Engineer: A lysine on one strand of the hemin transport protein HemS, from Burkholderiales, sits among hydrogen-bonding, acidic and nonpolar groups of our starting antibody Fv.

The target sequence is: MQPLDKSCVLDLLKDAALEKVSIMAFVGNAGMIQIHSGPVHKIAVMGPWINILDARFNLHLREDHIASAWVVKKPTVDGLVTSVELFDAKGDTIVMFFGERKPGTHELCEWRNVVERVAREGELCAA

The starting design is: VH: EVQLQQSGGELAKPGASVKMSCKSSGYDFTLLEMHWAKQAAGAGLEWIGYIDPYDGAAAYNAAFKGKATLAADKSSSTAYMAAAALTSEDSAVYYCAREYRRYLDYWGQGTTLTVSS VL: DVLMTQAPLTLPVSLGDQASISCRSSQALNPDSPIAFLEWYLQKPGQSPALLIYKASNRYSGVPDRFSGSGSGTDFTLKISRVEAEDLGVYYCFQSGYLPKTFGGGTKLEIK

Predicted structure:
């Protein structure tokens, strides 16, 4: 797991939208998991909210509730899969982002490239 | 290739209004905020404000509230800046610049406004 | 408003010299994060400004490695290890974290 500065979450989502990267967003709790799949089109900041604004994909994320963010590389039968995982102050998962994929396929190179670029830039800003 | 093409130079009389344009190409205009800056002759850069082309939301430097008005036309991928009640102090080069990850990565070539005495 | 103060206002150099430009803000640019939203732009004669450095220390794509940015809080520095003719022009720092966004007054890099 590689730490990601939480200010880079907005950068990641804006890059994914600009580059038309198709993503999956996993949100859940003890009783359920909801998965949204597809490209993102507009990322807007409204006060403390980072918003994914799409006709069929509305996600509203409190930036100030993100306690930590991580890039996670997961070995699978389909190769390496990269996720970006956000956690609150209790250590509970807020959301997980992946590149869109079907079982039996490799992860999207454009997803991996965006994540790695944003993570590299986040590391360079450490004082 | 990302380009921001600004409208041609303007000559205006005091008290008049002007509207200049910034046409974008090479990216989806609605995804990134467009900023404007002023540079009077021999002076530094001064930030005017920005507009979000997605919904037309704008923010202004207080120094330019009432002077500058920002607009965006999605159908033509064009941002506009209007300036009213012109004086000689409004004579400057005006730049548009797009915001990428909070920084201004591409700039237009500038539009020169000259307000005659 | 966050005031951005650059020094020196004019920096005469010989080609091949090291150059150092200072930018100070009237308040900390990143009080609760290690990332400072501080940019450096170069405006070459007769040209639009061009981005050199973002987030205080990251070189923008295509910027030579002789350019380096550093600093945090209220004090930031742009260094050019070996000045070339193409580096001449006016350098502006810019804080992008607070509204209104504000430029420094500029530093003109010129030949002695």
């Amino acid at each position: 797991m590689q730490p990601l500065d939480k200010s880079c979450v907005l950068d990641l989502l804006k890059d994914a939208a600009l580059e038309k990267v198709s993503i999956m967003a996993f949100v859940g709790n003890a009783g359920m998991i909801q998965i949204h799949s597809g490209p993102v089109h507009k990322i807007a900041v409204m006060g403390p909210w980072i918003n994914i604004l799409d006709a069929r994909f509305n996600l509203h994320l409190r930036e100030d509730h993100i306690a930590s963010a991580w890039v996670v590389k997961k070995p699978t039968v389909d190769g390496l899969v990269t996720s970006v995982e956000l956690f609150d102050a209790k250590g509970d998962t807020i959301v997980m982002f992946f590149g869109e994929r079907k079982p039996g396929t490799h992860e999207l190179c454009e997803w991996r490239n965006v994540v790695e670029r944003v993570a590299r830039e986040g590391e360079l800003c450490a004082a | 290739e990302v380009q921001l093409q600004q409208s041609g130079g303007e000559l205006a009389k005091p008290g008049a209004s002007v509207k200049m344009s910034c046409k974008s190409s090479g990216y989806d205009f609605t995804l990134l905020e467009m900023h404007w800056a002023k540079q009077a002759a021999g002076a530094g850069l001064e930030w005017i404000g920005y507009i979000d082309p997605y919904d037309g939301a704008a923010a202004y430097n207080a120094a330019f509230k009432g002077k500058a008005t920002l607009a965006a036309d999605k159908s033509s991928s064009t941002a506009y800046m209007a300036a009213a009640a012109l004086t000689s102090e409004d004579s400057a080069v005006y730049y548009c610049a797009r915001e990428y990850r909070r920084y201004l990565d591409y700039w237009g070539q500038g539009t020169t406004l000259t307000v005659s005495s | 408003d966050v005031l951005m103060t650059q020094a020196p206002l004019t920096l005469p150099v010989s080609l091949g010299d090291q150059a150092s430009i200072s930018c100070r803000s009237s308040q900390a640019l990143n009080p609760d994060s290690p990332i400072a939203f501080l940019e450096w732009y170069l405006q070459k004669p007769g040209q639009s400004p061009a981005l050199l450095i973002y987030k205080a220390s990251n070189r923008y794509s295509g910027v030579p490695d002789r350019f380096s940015g550093s600093g945090s809080g209220t004090d930031f520095t742009l260094k050019i290890s070996r000045v070339e003719a193409e580096d001449l022009g006016v350098y502006y720092c810019f804080q992008s974290g607070y509204l209104p966004k504000t430029f420094g007054g500029g530093t003109k890099l010129e030949i002695k």

What kind of evidence do we have?

Analyst: All structures and binding outcomes here are computational estimates, and none has been measured. Numbering runs sequentially along each chain. Antibody positions are marked VH or VL, and unmarked residues belong to HemS. Each candidate is compared with the parent sequence, the best design so far.

Engineer: VH Tyr54, in CDR-H2, rests against that lysine, Lys42. How would you categorise VH Tyr54→Ala?

Analyst: As affinity-reducing, by prediction. The candidate has no reliable pose, so its contacts cannot be read. Alanine probably leaves too little surface to cover the lysine's hydrocarbon stem. Tyrosine stays.

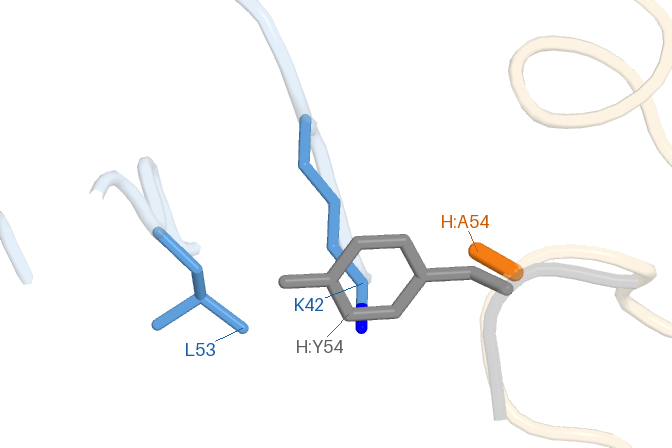
VH Tyr54→Ala beside Lys42 and Leu53, with the old side chain in gray, the new one in orange and target residues in blue. In every panel, a dashed line is a polar contact in that particular model; the text counts only contacts that most of the models share.

Engineer: VH Arg102, in CDR-H3, forms a salt bridge with Asp11. Is VH Arg102→Lys expected to increase affinity?

Analyst: No, a decrease is expected, so arginine stays. The modelled pose is too uncertain to interpret. Lysine keeps the charge, which suggests that arginine's reach or its broad hydrogen-bonding guanidinium group matters too.

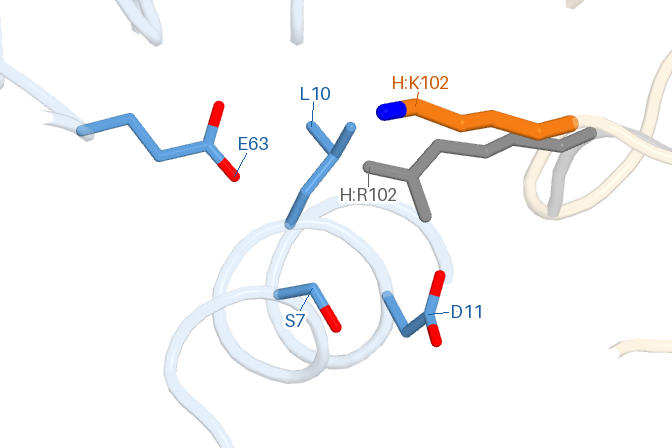
VH Arg102→Lys with Ser7, Leu10, Asp11 and Glu63.

Engineer: VL Pro34, in CDR-L1, only grazes Asp5. What consequence does VL Pro34→Arg have?

Analyst: Binding is predicted to become stronger, and this candidate becomes the parent sequence. The residue now makes a backbone hydrogen bond to Asp5 and lies against Ala126. Elsewhere, VH Leu31 gains a backbone hydrogen bond to Lys42, while VH Leu32 loses its packing on Leu18 and VH Tyr100 its packing on Asp15. Proline lacks an amide hydrogen and constrains the loop, so replacing it may be what lets the backbone engage.

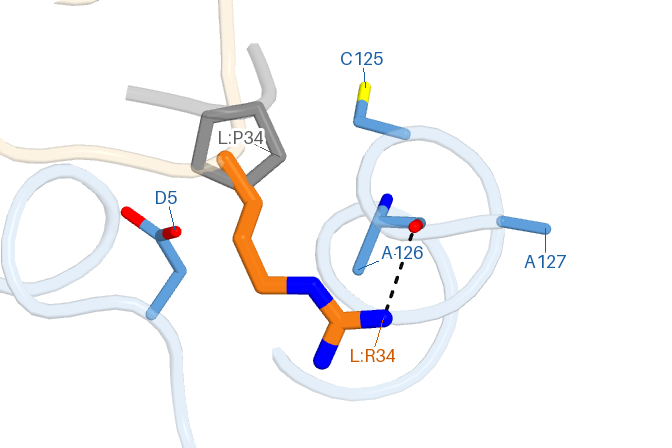
VL Pro34→Arg with Asp5, Cys125, Ala126 and Ala127.

Engineer: VH Tyr103, in CDR-H3, has no lasting contact with HemS. Is binding preserved, improved or reduced by VH Tyr103→Ala?

Analyst: Improved, in the prediction, and the mutation is carried forward. Alanine makes no steady contact either. VH Leu32 regains Leu18, VH Arg101 settles against Glu121, and VL Lys55 adds a salt bridge to Glu121, though VH Leu31 loses its new hydrogen bond. The effect looks indirect: removing the ring may let nearby loops seat differently.

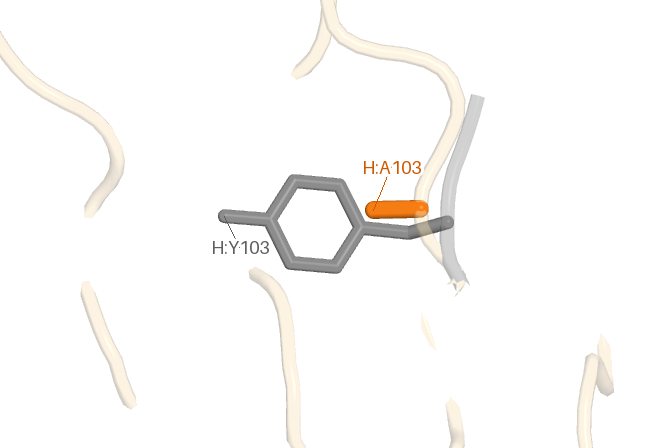
VH Tyr103→Ala, with no target residue near enough to be drawn.

Engineer: VH Arg101, also in CDR-H3, forms salt bridges with Asp15 and Glu121 and leans on Asp11 and Glu121, but lies near the like-charged Arg117. What do you predict for complex formation with VH Arg101→Ser?

Analyst: It is predicted to be strongly disfavoured, so the parent sequence stands. Serine merely brushes Asp11, and VH Arg102 loses its salt bridge to that residue. VL Arg34 gains one with Asp5, which does not compensate. Pairing with these helical carboxylates apparently outweighs any repulsion from Arg117.

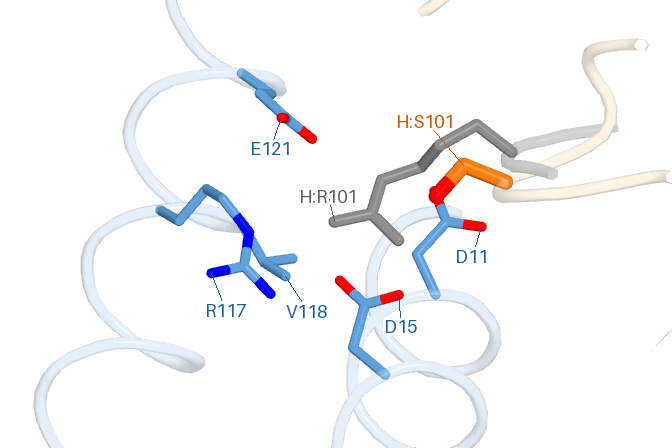
VH Arg101→Ser with Asp11, Asp15, Arg117, Val118 and Glu121.

Engineer: VL Phe37, in CDR-L1, sits against Ser7. How does VL Phe37→Tyr alter recognition?

Analyst: Recognition is predicted to worsen, and phenylalanine is kept. Tyrosine forms a hydrogen bond to Ser7 in place of the packing contact, so the contacts alone do not explain the loss. Perhaps the bond fails to repay the cost of stripping water from the hydroxyl.

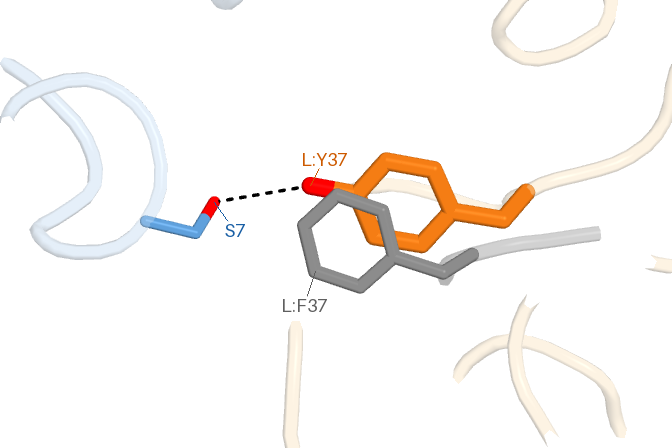
VL Phe37→Tyr next to Ser7.

Engineer: VH Leu31, in CDR-H1, packs against Leu18. Which category does VH Leu31→Trp fall into?

Analyst: It is predicted to be affinity-reducing by a wide margin, so leucine stays. Tryptophan lies against Ala17 and His41 instead of Leu18. The likely reason is that the bulky indole cannot fit where leucine does and gives up a well-matched hydrophobic contact.

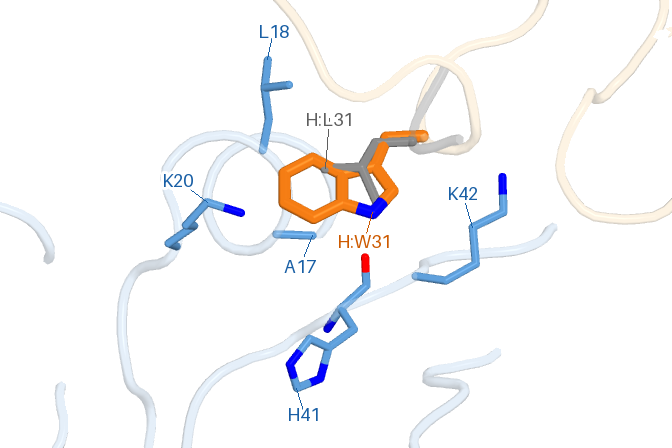
VH Leu31→Trp among Ala17, Leu18, Lys20, His41 and Lys42.

Engineer: VH Asp55, in CDR-H2, makes no consistent contact with the target. Should we expect VH Asp55→Ile to increase affinity?

Analyst: Yes, an increase is expected, and this becomes the parent sequence. Isoleucine packs onto Ala44 and Met46, and VH Leu31 picks up His41. Those first two residues form a nonpolar patch on a strand, which plausibly suits a branched hydrocarbon better than a carboxylate that prefers water.

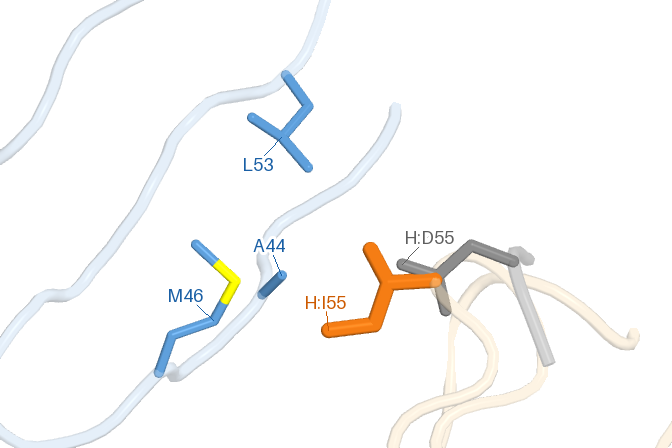
VH Asp55→Ile with Ala44, Met46 and Leu53.

Engineer: VH Leu32, in CDR-H1, also touches Leu18. What does VH Leu32→Ile do to binding?

Analyst: Predicted binding is essentially unchanged, and the parent sequence keeps leucine. Isoleucine still meets Leu18, so either isomer seems to serve. VH Ile55 loses Ala44, and VH Tyr100 loses both its hydrogen bond to Asp15 and its contact with Leu18, without an evident cost.

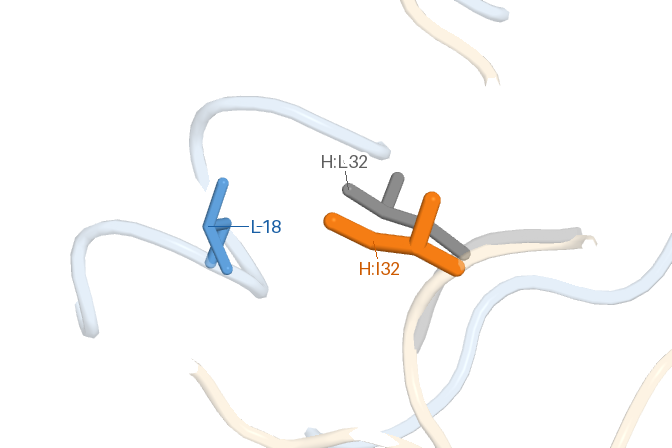
VH Leu32→Ile beside Leu18.

Engineer: VL Ile35, in CDR-L1, rests on Asp5 and Gly122. Does VL Ile35→Val preserve, improve or reduce binding?

Analyst: The prediction is that binding is preserved, so isoleucine remains. Valine touches the same residues, suggesting that the extra carbon of isoleucine contributes little.

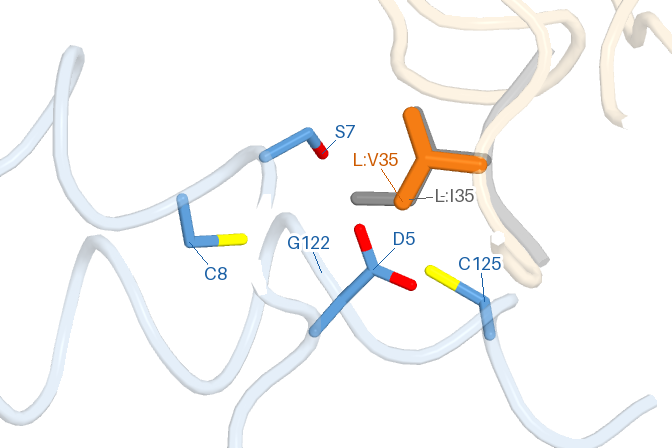
VL Ile35→Val with Asp5, Ser7, Cys8, Gly122 and Cys125.

Engineer: In this parent sequence, VH Arg102 hydrogen-bonds to the Ser7 backbone as well as pairing with Asp11. What is the outlook for complex formation with VH Arg102→Ser?

Analyst: It is predicted to be disfavoured, and the mutation is dropped. Serine holds no steady contact. CDR-H1 also rearranges: VH Asp28 gains a salt bridge to Lys42, VH Thr30 changes how it hydrogen-bonds to that lysine, and VH Leu31 trades His41 and Lys42 for Ala17. Since lysine also falls short here, the position seems to need the guanidinium group's combination of charge and hydrogen bonding.

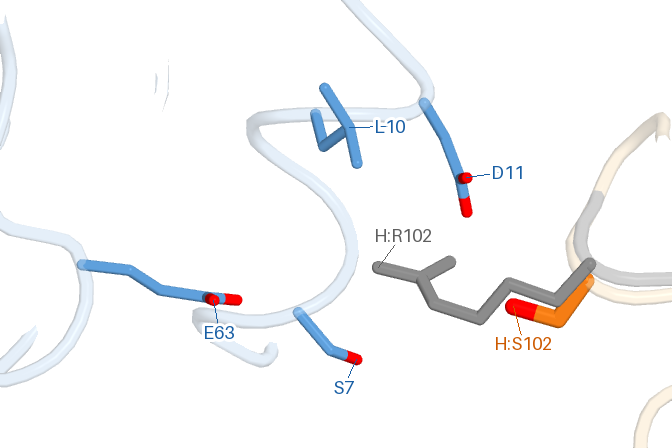
VH Arg102→Ser with Ser7, Leu10, Asp11 and Glu63.

Engineer: VL Arg34 holds Asp5 through a backbone hydrogen bond. How does recognition respond to VL Arg34→Tyr?

Analyst: Recognition is about the same in the model, so arginine stays. Tyrosine retains the backbone bond and lies against Leu124, while VH Arg102 gains a salt bridge to Glu63. That such different side chains perform alike suggests the earlier gain comes from replacing proline more than from adding positive charge.

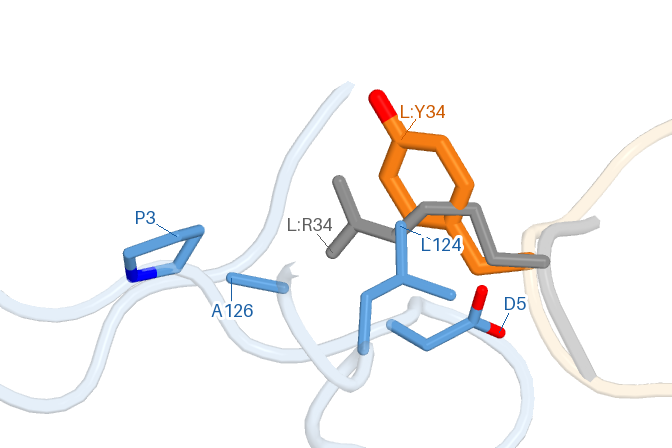
VL Arg34→Tyr with Pro3, Asp5, Leu124 and Ala126.

Engineer: With VH Ile55 now present, VH Arg101 still bridges Asp15 and Glu121 and touches Asp11, close to Arg117. How would you categorise VH Arg101→Ser in this background?

Analyst: Again as strongly affinity-reducing in the prediction, and arginine is retained. Serine only skims Asp11 and Glu121. This time VH Arg102 shows no lost contact, which points to the salt bridges of VH Arg101 itself as the main loss.

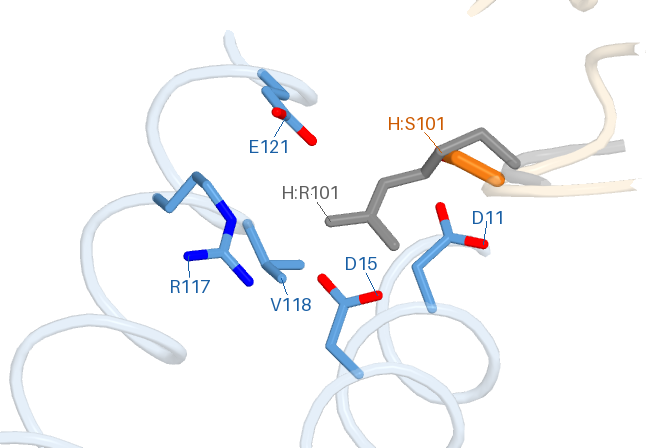
VH Arg101→Ser in the later parent sequence, with Asp11, Asp15, Arg117, Val118 and Glu121.

Engineer: VL Ser33, in CDR-L1, hydrogen-bonds to Asp5. Is an affinity increase expected from VL Ser33→Tyr?

Analyst: No, little change is expected, and serine stays. Tyrosine spreads across Asp5, Lys6, Ser7 and Glu63 and hydrogen-bonds to Glu63. However, the hydrogen bond to Asp5 goes, as does a salt bridge between VH Glu99 and Lys14. The gains and losses may simply cancel.

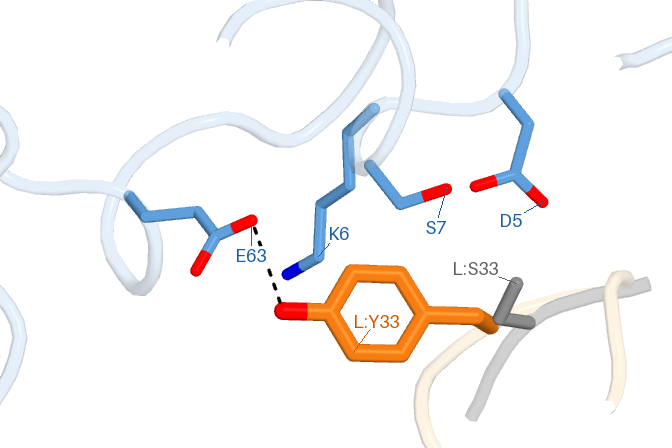
VL Ser33→Tyr with Asp5, Lys6, Ser7 and Glu63.

Engineer: Which design comes out best overall?

Analyst: The one carrying VL Pro34→Arg + VH Tyr103→Ala + VH Asp55→Ile. It is predicted to bind far better than the start, with a confidently modelled interface.

Its sequence is: VH: EVQLQQSGGELAKPGASVKMSCKSSGYDFTLLEMHWAKQAAGAGLEWIGYIDPYIGAAAYNAAFKGKATLAADKSSSTAYMAAAALTSEDSAVYYCAREYRRALDYWGQGTTLTVSS VL: DVLMTQAPLTLPVSLGDQASISCRSSQALNPDSRIAFLEWYLQKPGQSPALLIYKASNRYSGVPDRFSGSGSGTDFTLKISRVEAEDLGVYYCFQSGYLPKTFGGGTKLEIK

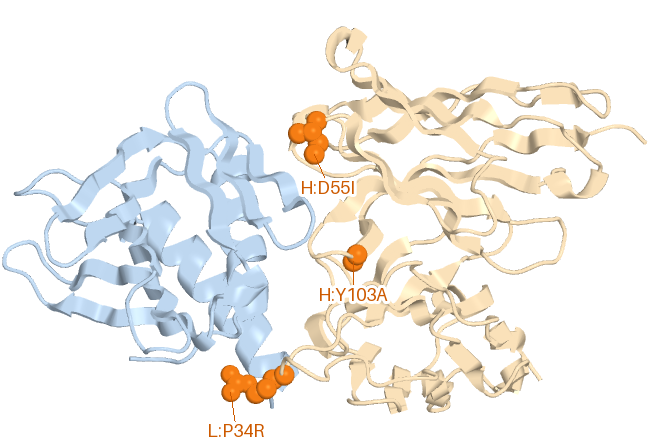
The whole final complex, with HemS in pale blue, the antibody in pale orange and the side chains that differ from the start as orange spheres.

Engineer: So what does HemS want from a binder?

Analyst: The predictions favour arginines at VH 101 and VH 102, facing the acidic group of Asp11, Asp15 and Glu121. VL Lys55 and VL Tyr54 support them, and VH Glu33, VH Glu99 and VH Asp52 pair with Lys14 and Lys42, though none of these supporting positions is varied.

On the strands, they favour tyrosine at VH 54 over Lys42 and Leu53, and a hydrophobic side chain at VH 55 for Ala44 and Met46. Leu18 is best met by medium aliphatic residues: leucine at VH 31, and leucine or isoleucine at VH 32. Alanine is preferred to tyrosine at VH 103. In CDR-L1, they favour a non-proline residue at VL 34 whose backbone can reach Asp5, and phenylalanine at VL 37, while VL 33 and VL 35 allow some latitude.

They argue against serine in place of either CDR-H3 arginine, lysine at VH 102, alanine at VH 54, tryptophan at VH 31 and an added hydroxyl at VL 37.